# A nanobody against a bacterial DUF2283 domain-containing protein

The nanobody covers a surface of β-strands and adjoining loops on a bacterial DUF2283 domain-containing protein. Acidic side chains lie across this surface, mixed with aromatic and small nonpolar ones.

Target sequence: MRLEYFPDTDTLYIQLTDVRGADAQEVAEDVVLDFDDKGNVIGIEIEHASRRMNLRDLHVSALPQAV

Starting nanobody (VHH): EVQLVESGGGLVQPGGSLRLSCAASGRTDSTYIMAWFRQAPGQEREFVAGISWRRGITLYADSVRGRFTNSRDNSKNTLYLQMNSLRAEDTAVYYCAASQNRILLDSIDEDSLDYWGQGTLVTVSS

Computed backbone of the complex, before any changes:
């Protein structure tokens, strides 16, 4: 999973899988899902991200760790 | 309801450089993709370079990779194409295009773009 912020457009992107996308749909205001050709969600785009969350404060817990 | 105006075309010698601009106006707040296409005389229009507007991710045709750089200025709603190491085969009318539908950069083709500029001529000749 990859999390990336784009400051000049205030966009946060969450890449769930490294699969080629086929479609995208805005499912709520400022929230767009990317889909593969089978309808699986492969990415999440959050627009106006700094208005919706504190980008300086990321808490991660209970994620599996490989090493 | 987006208007696209290309500029910066002209005559240049092989090995030279040229920068094209595409100014977008109108309802630009929902533009997701912008791209450059080109058409040489007697040829079909072909993809040159694309950019995802919000994420700034670029894709290039193989024939121009390493020589052309696509970029954007979000504050001016302007797309740029920096063309270096120009060759005679780069001679064409260059078109700016945009989509206000959500499409992915990997899926860009001529039919997926909603708005087109009128084109700017680039001639590479000795």
């Amino acid at each position: 999973m990859r999390l990336e912020y784009f400051p000049d457009t205030d966009t946060l992107y969450i890449q769930l899988t490294d699969v080629r996308g086929a479609d995208a749909q805005e499912v709520a205001e400022d929230v767009v899902l990317d889909f593969d050709d089978k309808g699986n969600v492969i990415g999440i785009e959050i627009e106006h991200a700094s208005r919706r969350m504190n980008l300086r404060d990321l808490h991660v817990s209970a994620l599996p760790q490989a090493v | 309801e987006v208007q696209l105006v290309e500029s910066g075309g002209g005559l240049v010698q092989p090995g030279g450089s040229l920068r094209l601009s595409c100014a977008a106006s109108g309802r630009t707040d929902s533009t997701y993709i912008m791209a450059w296409f080109r058409q040489a005389p007697g040829q079909e229009r072909e993809f040159v370079a694309g950019i995802s507007w919000r994420r700034g991710i670029t894709l290039y045709a193989d024939s121009v990779r390493g020589r052309f750089t696509n970029s954007r200025d979000n504050s001016k709603n302007t797309l740029y194409l920096q063309m270096n190491s120009l060759r005679a085969e780069d001679t064409a009318v260059y078109y700016c295009a945009a989509s206000q539908n959500r499409i992915l950069l990997d899926s860009i083709d001529e039919d997926s773009l909603d708005y087109w500029g009128q084109g700017t001529l680039v001639t590479v000749s000795s």

All structures and binding outcomes here come from prediction, and none are measured. Numbering is sequential along each chain, not by an antibody scheme.

At the start, the binder's CDR2 loop lies by target F6, T9, T11 and Y13 and reaches the acids D34, E45 and E47. CDR3 runs along target R20, G21, A22 and A24. Each candidate is made from the incumbent, the best design so far, and compared with it. Edited residues always belong to the binder.

## CDR3 and CDR2 across the strands

Q: Binder L104 rests against target G21 and A22. What does L104H do?

A: Predicted affinity rises, and this candidate becomes the incumbent. H104 contacts target G21, D23 and D34, while binder D106 and S107 gain hydrogen bonds to the backbone of target G21 and A22, respectively. A polar ring probably suits this acidic neighborhood better than leucine does.

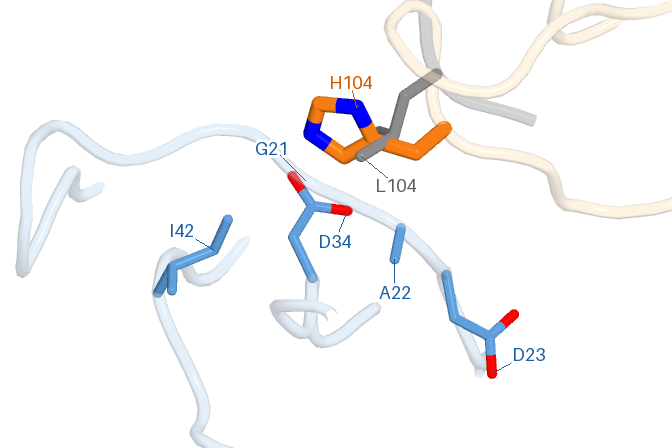
L104H near target G21, A22, D23 and D34, with the old side chain gray, the new one orange and target residues blue. Here and below, any dashes link polar atoms that lie close in one sampled model; the description keeps to bonds found in a majority of the models.

Q: Binder D111, in CDR3, has no lasting contact with the target. Does D111S matter?

A: Predicted affinity is about level, so the incumbent stays. Serine also makes no steady contact, which probably explains the indifference.

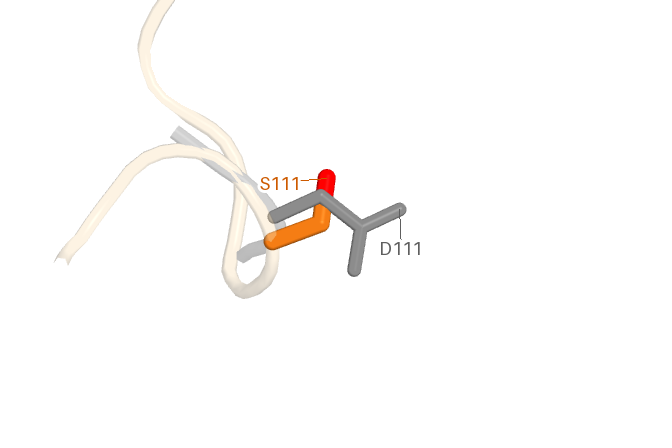
D111S, with no target residue close enough to draw.

Q: Binder R54 hydrogen-bonds to target T9 and T11 and forms a salt bridge with E47, while binder S107 bonds to the backbone of target A22. How does R54T+S107W fare?

A: The pair is strongly disfavored by the calculation and is dropped. No reliable pose emerges, so new contacts cannot be read. Losing arginine's reach and charge is a plausible cause, but this candidate cannot separate the edits.

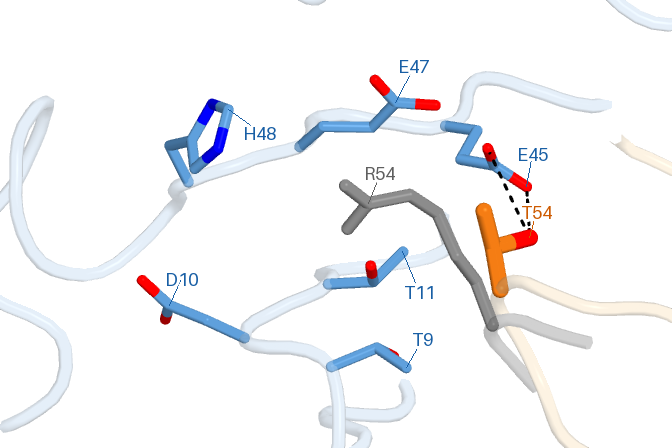
R54T beside target T9, T11, E45 and E47.

Q: Binder R102 lies against target A24, E26 and V32 and forms salt bridges with E26, E45 and E47. What follows from R102K?

A: The edit is computed to be favorable and joins L104H in the incumbent. K102 still touches target E26 and V32 and pairs with E47. Binder Y32 now meets target E45 and hydrogen-bonds to it, although binder D106 loses its bond to G21. The slimmer lysine may keep a useful charge while leaving room for the tyrosine.

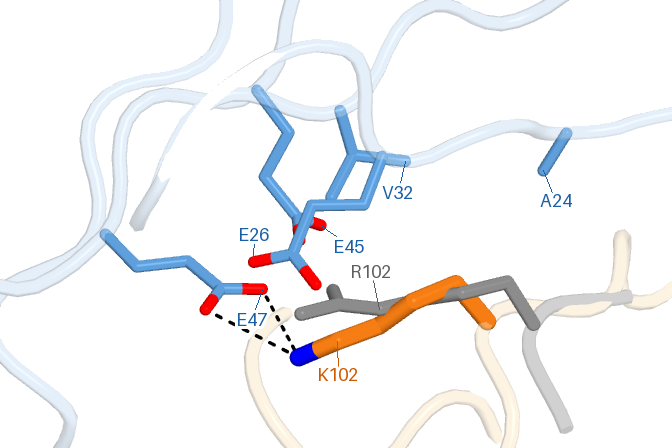
R102K among target A24, E26, V32, E45 and E47.

Q: Binder I103 only grazes target A24. What happens with I103Y?

A: It is expected to hurt, and isoleucine stays. Tyrosine makes equally little contact with A24. Binder H104 loses touch with target D34, while framework N74 settles against target D8. The larger ring may shift the loop without adding a useful contact of its own.

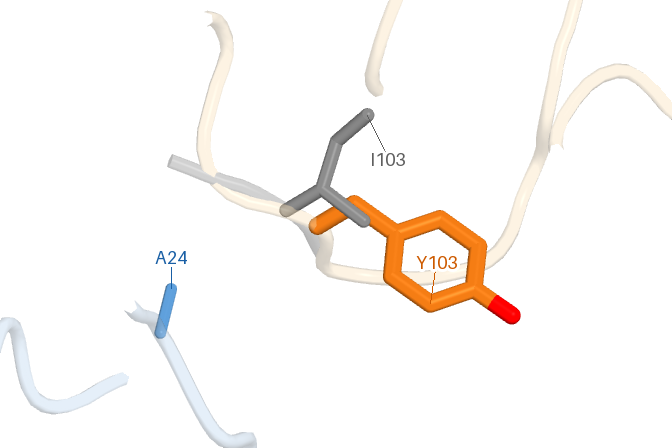
I103Y next to target A24.

## CDR1, CDR2 and the acidic patch

Q: Binder Y32 leans on target E45 and hydrogen-bonds to it. What is the effect of Y32K?

A: Predicted affinity falls, so the edit is discarded. K32 forms a salt bridge with target E47 in place of the E45 contacts. Binder K102 already pairs with E47, so another charge there may be worth less than tyrosine's ring and hydroxyl.

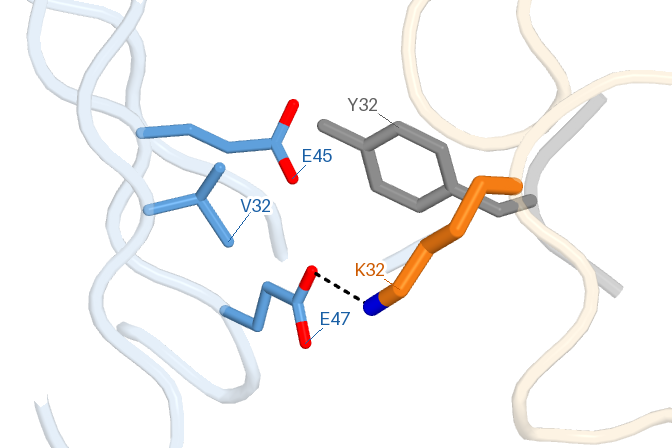
Y32K with target V32, E45 and E47.

Q: In the incumbent, R54 lies along target T9, T11 and E47, hydrogen-bonding to T11 and, through both backbone and side chain, to T9. What about R54S?

A: This candidate is disfavored by the calculation and set aside. Serine keeps the backbone bond to T9, touches T11 and bonds to target E45. Arginine's side-chain bonds to T9 and T11 are gone, and the new bond apparently does not repay them.

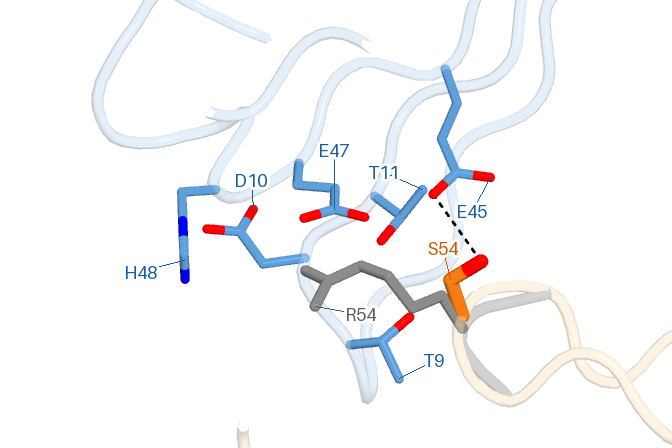
R54S near target T9, T11, E45 and E47.

Q: Binder R55 sits against target F6 and Y13 and pairs with D34, while binder K102 touches E26 and V32 and pairs with E47. What does R55V+K102Y bring?

A: Predicted affinity falls sharply, and neither edit is kept. The nanobody cannot be placed with confidence. Removing two positive charges that face an acidic surface is a likely cause, though the share of each is unresolved here.

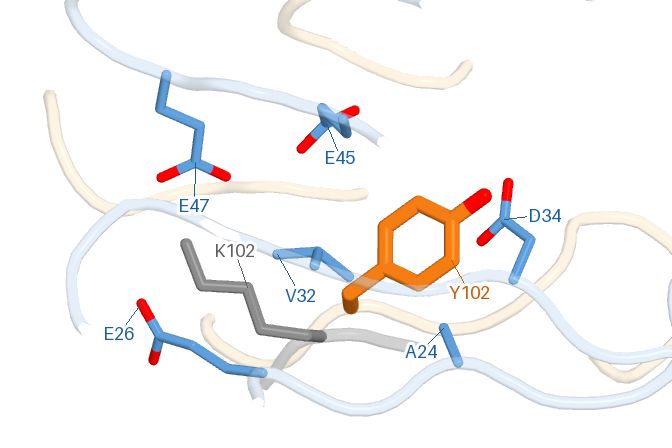
K102Y laid onto the incumbent's pose, near target E26, V32, E45 and E47.

Q: Binder D29, in CDR1, makes no consistent contact. How does D29S compare?

A: The calculation finds little difference, and D29 remains. Serine does not engage the target either, so this charge is probably too remote to matter.

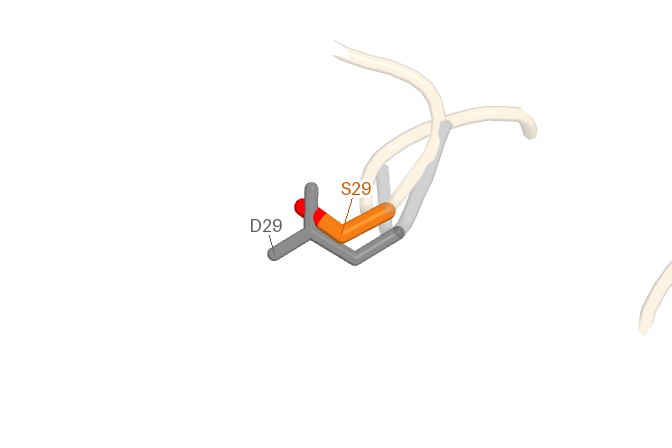
D29S, with no target residue within drawing range.

## The target's loops and the binder's periphery

Q: Binder S107 now just brushes target A22. What does S107W do alone?

A: It is computed to be unfavorable and is not adopted. Tryptophan rests on A22 and gains a hydrogen bond to its backbone, so the contacts do not explain the loss. Bulk may be hard to accommodate here.

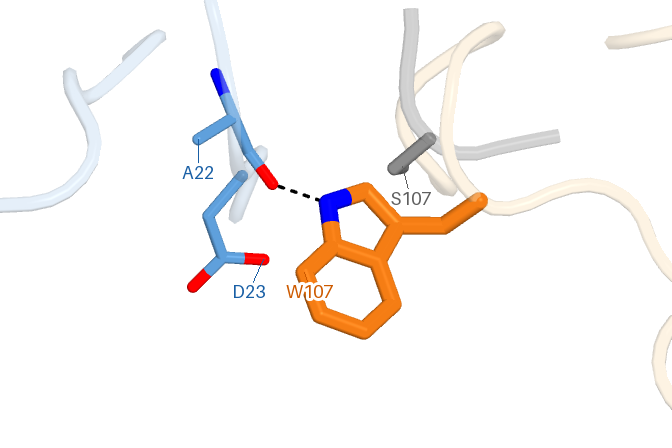
S107W beside target A22 and D23.

Q: Binder R54 contacts target T9, T11 and E47, and binder D106 forms a salt bridge with target R20. What comes of R54L+D106Y?

A: The combination is expected to hurt greatly, leaving the incumbent in place. No dependable complex is predicted. Leucine cannot make arginine's side-chain hydrogen bonds and tyrosine lacks aspartate's charge, so either edit could contribute.

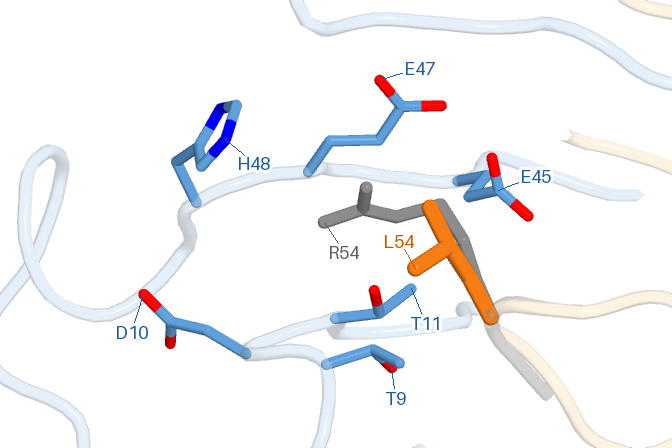
R54L laid onto the incumbent's pose, near target T9, T11 and E47.

Q: Binder R55 spans target F6, Y13 and D34. How does R55V fare by itself?

A: It is heavily disfavored by the calculation and rejected. This edit alone is enough to leave the pose uncertain, so the earlier pairing says little about K102Y. Short, neutral valine presumably can neither stretch across the aromatic rings nor replace the salt bridge.

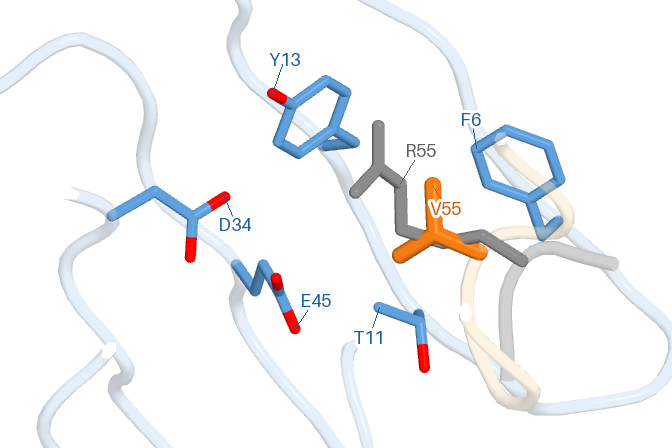
R55V among target F6, Y13, D34 and E45.

Q: Binder T31, in CDR1, has no regular partner on the target. Does T31I change anything?

A: Predicted affinity hardly moves, and threonine is retained. Isoleucine finds no partner either, so its nonpolar surface seems to go unused.

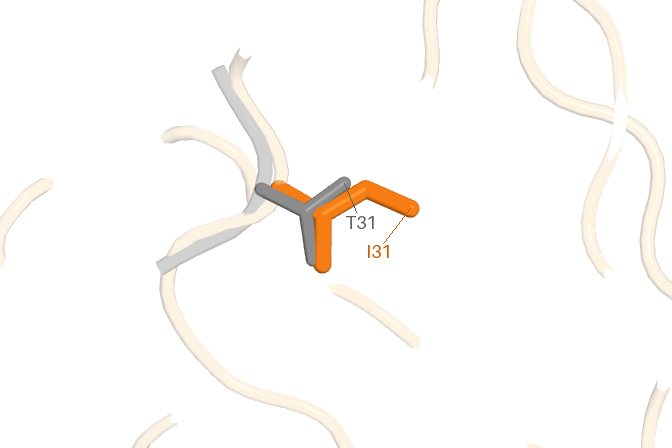
T31I, with no target residue near enough to show.

Q: Binder D114, late in CDR3, holds no stable contact with the target. What does D114A do?

A: It is computed to be roughly neutral and is not carried forward. Alanine also lacks a steady contact. Binder Y32 takes over from K102 in touching target V32, and K102 gains a salt bridge with target E26. These shifts may offset one another.

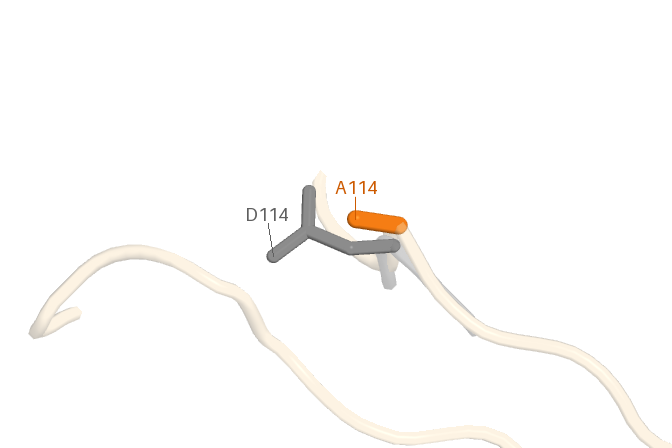
D114A, with no target residue close enough to appear.

Q: Binder S107 makes only glancing contact with target A22. What is the result of S107F?

A: Predicted affinity falls, so serine stays. Phenylalanine lies against A22, a contact that does not account for the result. With tryptophan also disfavored, the position seems poorly suited to large aromatic rings.

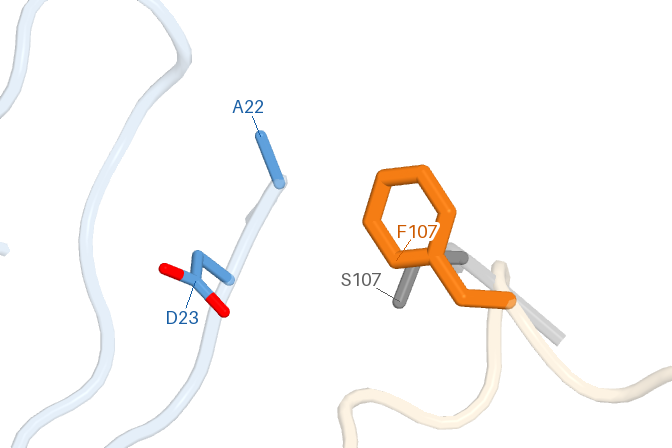
S107F next to target A22 and D23.

## The charged positions of CDR2 and CDR3

Q: Binder K102 meets target E26, V32 and E47, while binder D106 pairs with target R20. How does K102M+D106Y compare?

A: Together they are computed to be unfavorable, and both are dropped. M102 keeps only target V32, and binder Y32 loses its hold on E45. Y106 leaves R20 to spread over target G21 through A24 and hydrogen-bond to D34. The lost charge pairs may outweigh this broader contact, but neither edit is isolated.

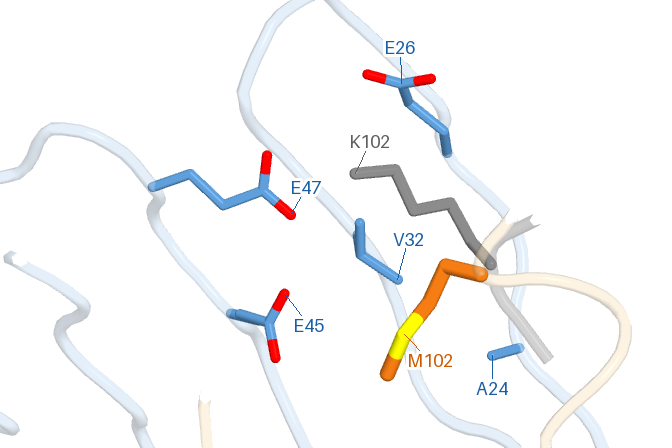
K102M with target E26, V32, E45 and E47.

Q: Binder R54 hydrogen-bonds to target T9 and T11, and binder R55 contacts F6, Y13 and D34. What happens with R54K+R55K?

A: The swap is expected to hurt, and the arginines remain. K55 preserves the old contacts and adds a salt bridge with target E45. K54 keeps the backbone bond to T9 and touches T11, but loses the side-chain hydrogen bonds and the E47 contact. Charge alone appears insufficient. The contacts point toward position 54, though the pair cannot establish that.

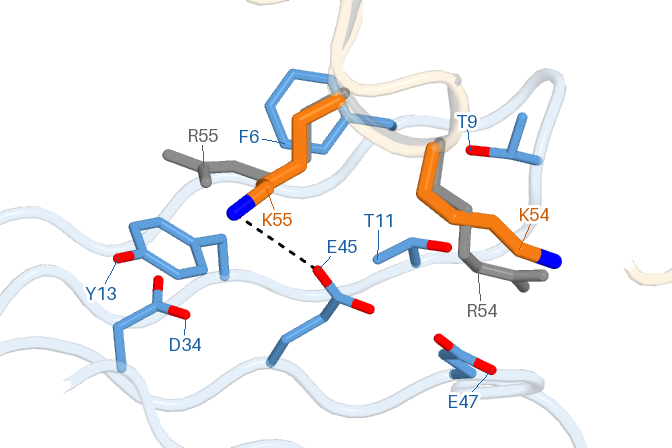
R54K+R55K near target F6, T9, T11, Y13, D34, E45 and E47.

Q: Binder R54 runs alongside target T9, T11 and E47. What does R54Y do?

A: Predicted affinity falls steeply, and the incumbent stands. There is no trustworthy pose to inspect. A rigid, neutral ring probably cannot reproduce arginine's hydrogen bonds, and it may crowd a site where serine can still fit.

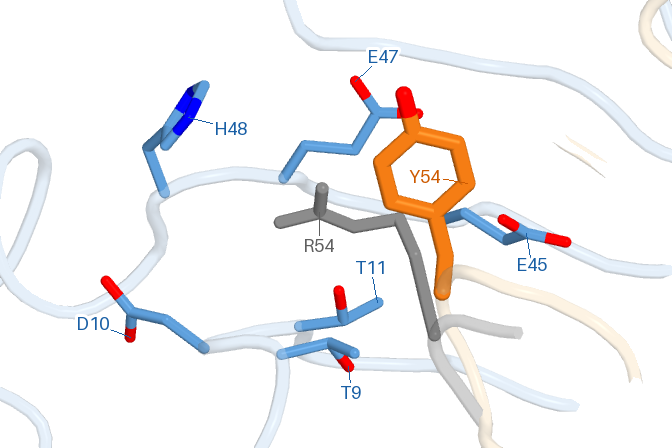
R54Y beside target T9, T11, E45 and E47.

Q: Binder D106 lies against target R20 in a salt bridge, while binder S112 has no persistent contact. What follows from D106N+S112T?

A: The pair is favored by the calculation and becomes the incumbent. N106 stays against R20 and trades the salt bridge for a hydrogen bond to the backbone of target G21. T112 makes no steady contact. The amide, which can both donate and accept hydrogen bonds, offers a plausible explanation, but neither edit is tested alone.

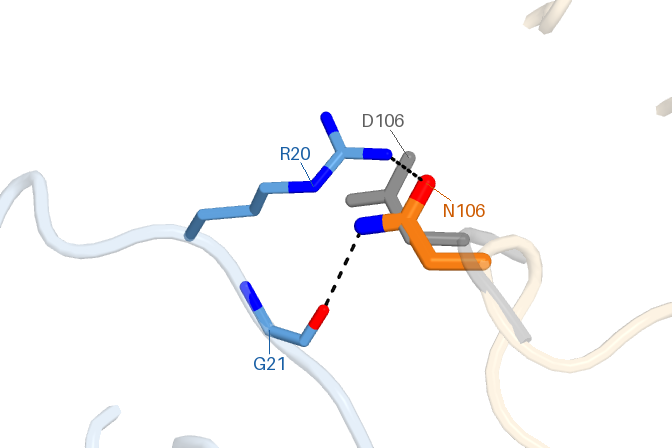
D106N with target R20 and G21.

## The whole interface

The best design overall carries R102K+L104H+D106N+S112T. Its predicted affinity is far above that of the starting nanobody, and its interface is modelled with moderate confidence.

Final sequence: EVQLVESGGGLVQPGGSLRLSCAASGRTDSTYIMAWFRQAPGQEREFVAGISWRRGITLYADSVRGRFTNSRDNSKNTLYLQMNSLRAEDTAVYYCAASQNKIHLNSIDEDTLDYWGQGTLVTVSS

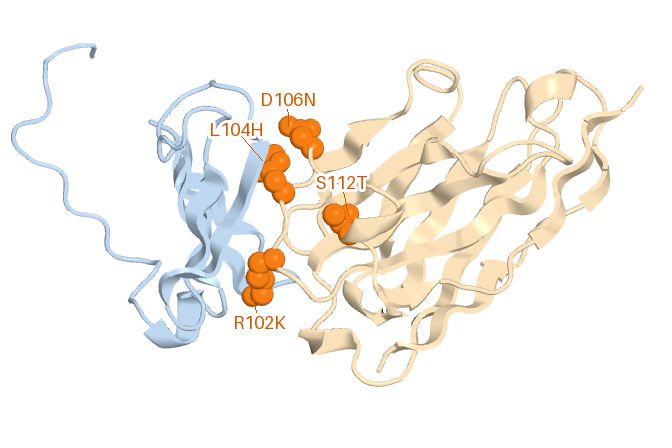
The final complex, with the target pale blue, the binder pale orange and the side chains that differ from the start as orange spheres.

Against this target, the predictions favor arginines at binder positions 54 and 55. R54 hydrogen-bonds to target T9 and T11 and pairs with E47, while R55 lies over F6 and Y13 and pairs with D34 and E45. Framework R72 and N74 hold target D8, though no candidate tests them.

Over the acidic strands, the predictions prefer tyrosine to lysine at binder position 32, lysine to arginine at 102, and histidine to leucine at 104. Beside target R20 and G21 they favor asparagine at 106, at least in company with T112.

They disfavor serine or tyrosine at binder position 54, valine at 55, lysines at both, and the large aromatic rings tried at 103 and 107. Edits at binder positions 29, 31, 111 and 114, which have no steady target contact, make little predicted difference. Overall, the predictions favor long positive side chains that fit their particular sites, supported by polar residues of modest size along the target's G21 to D23 stretch.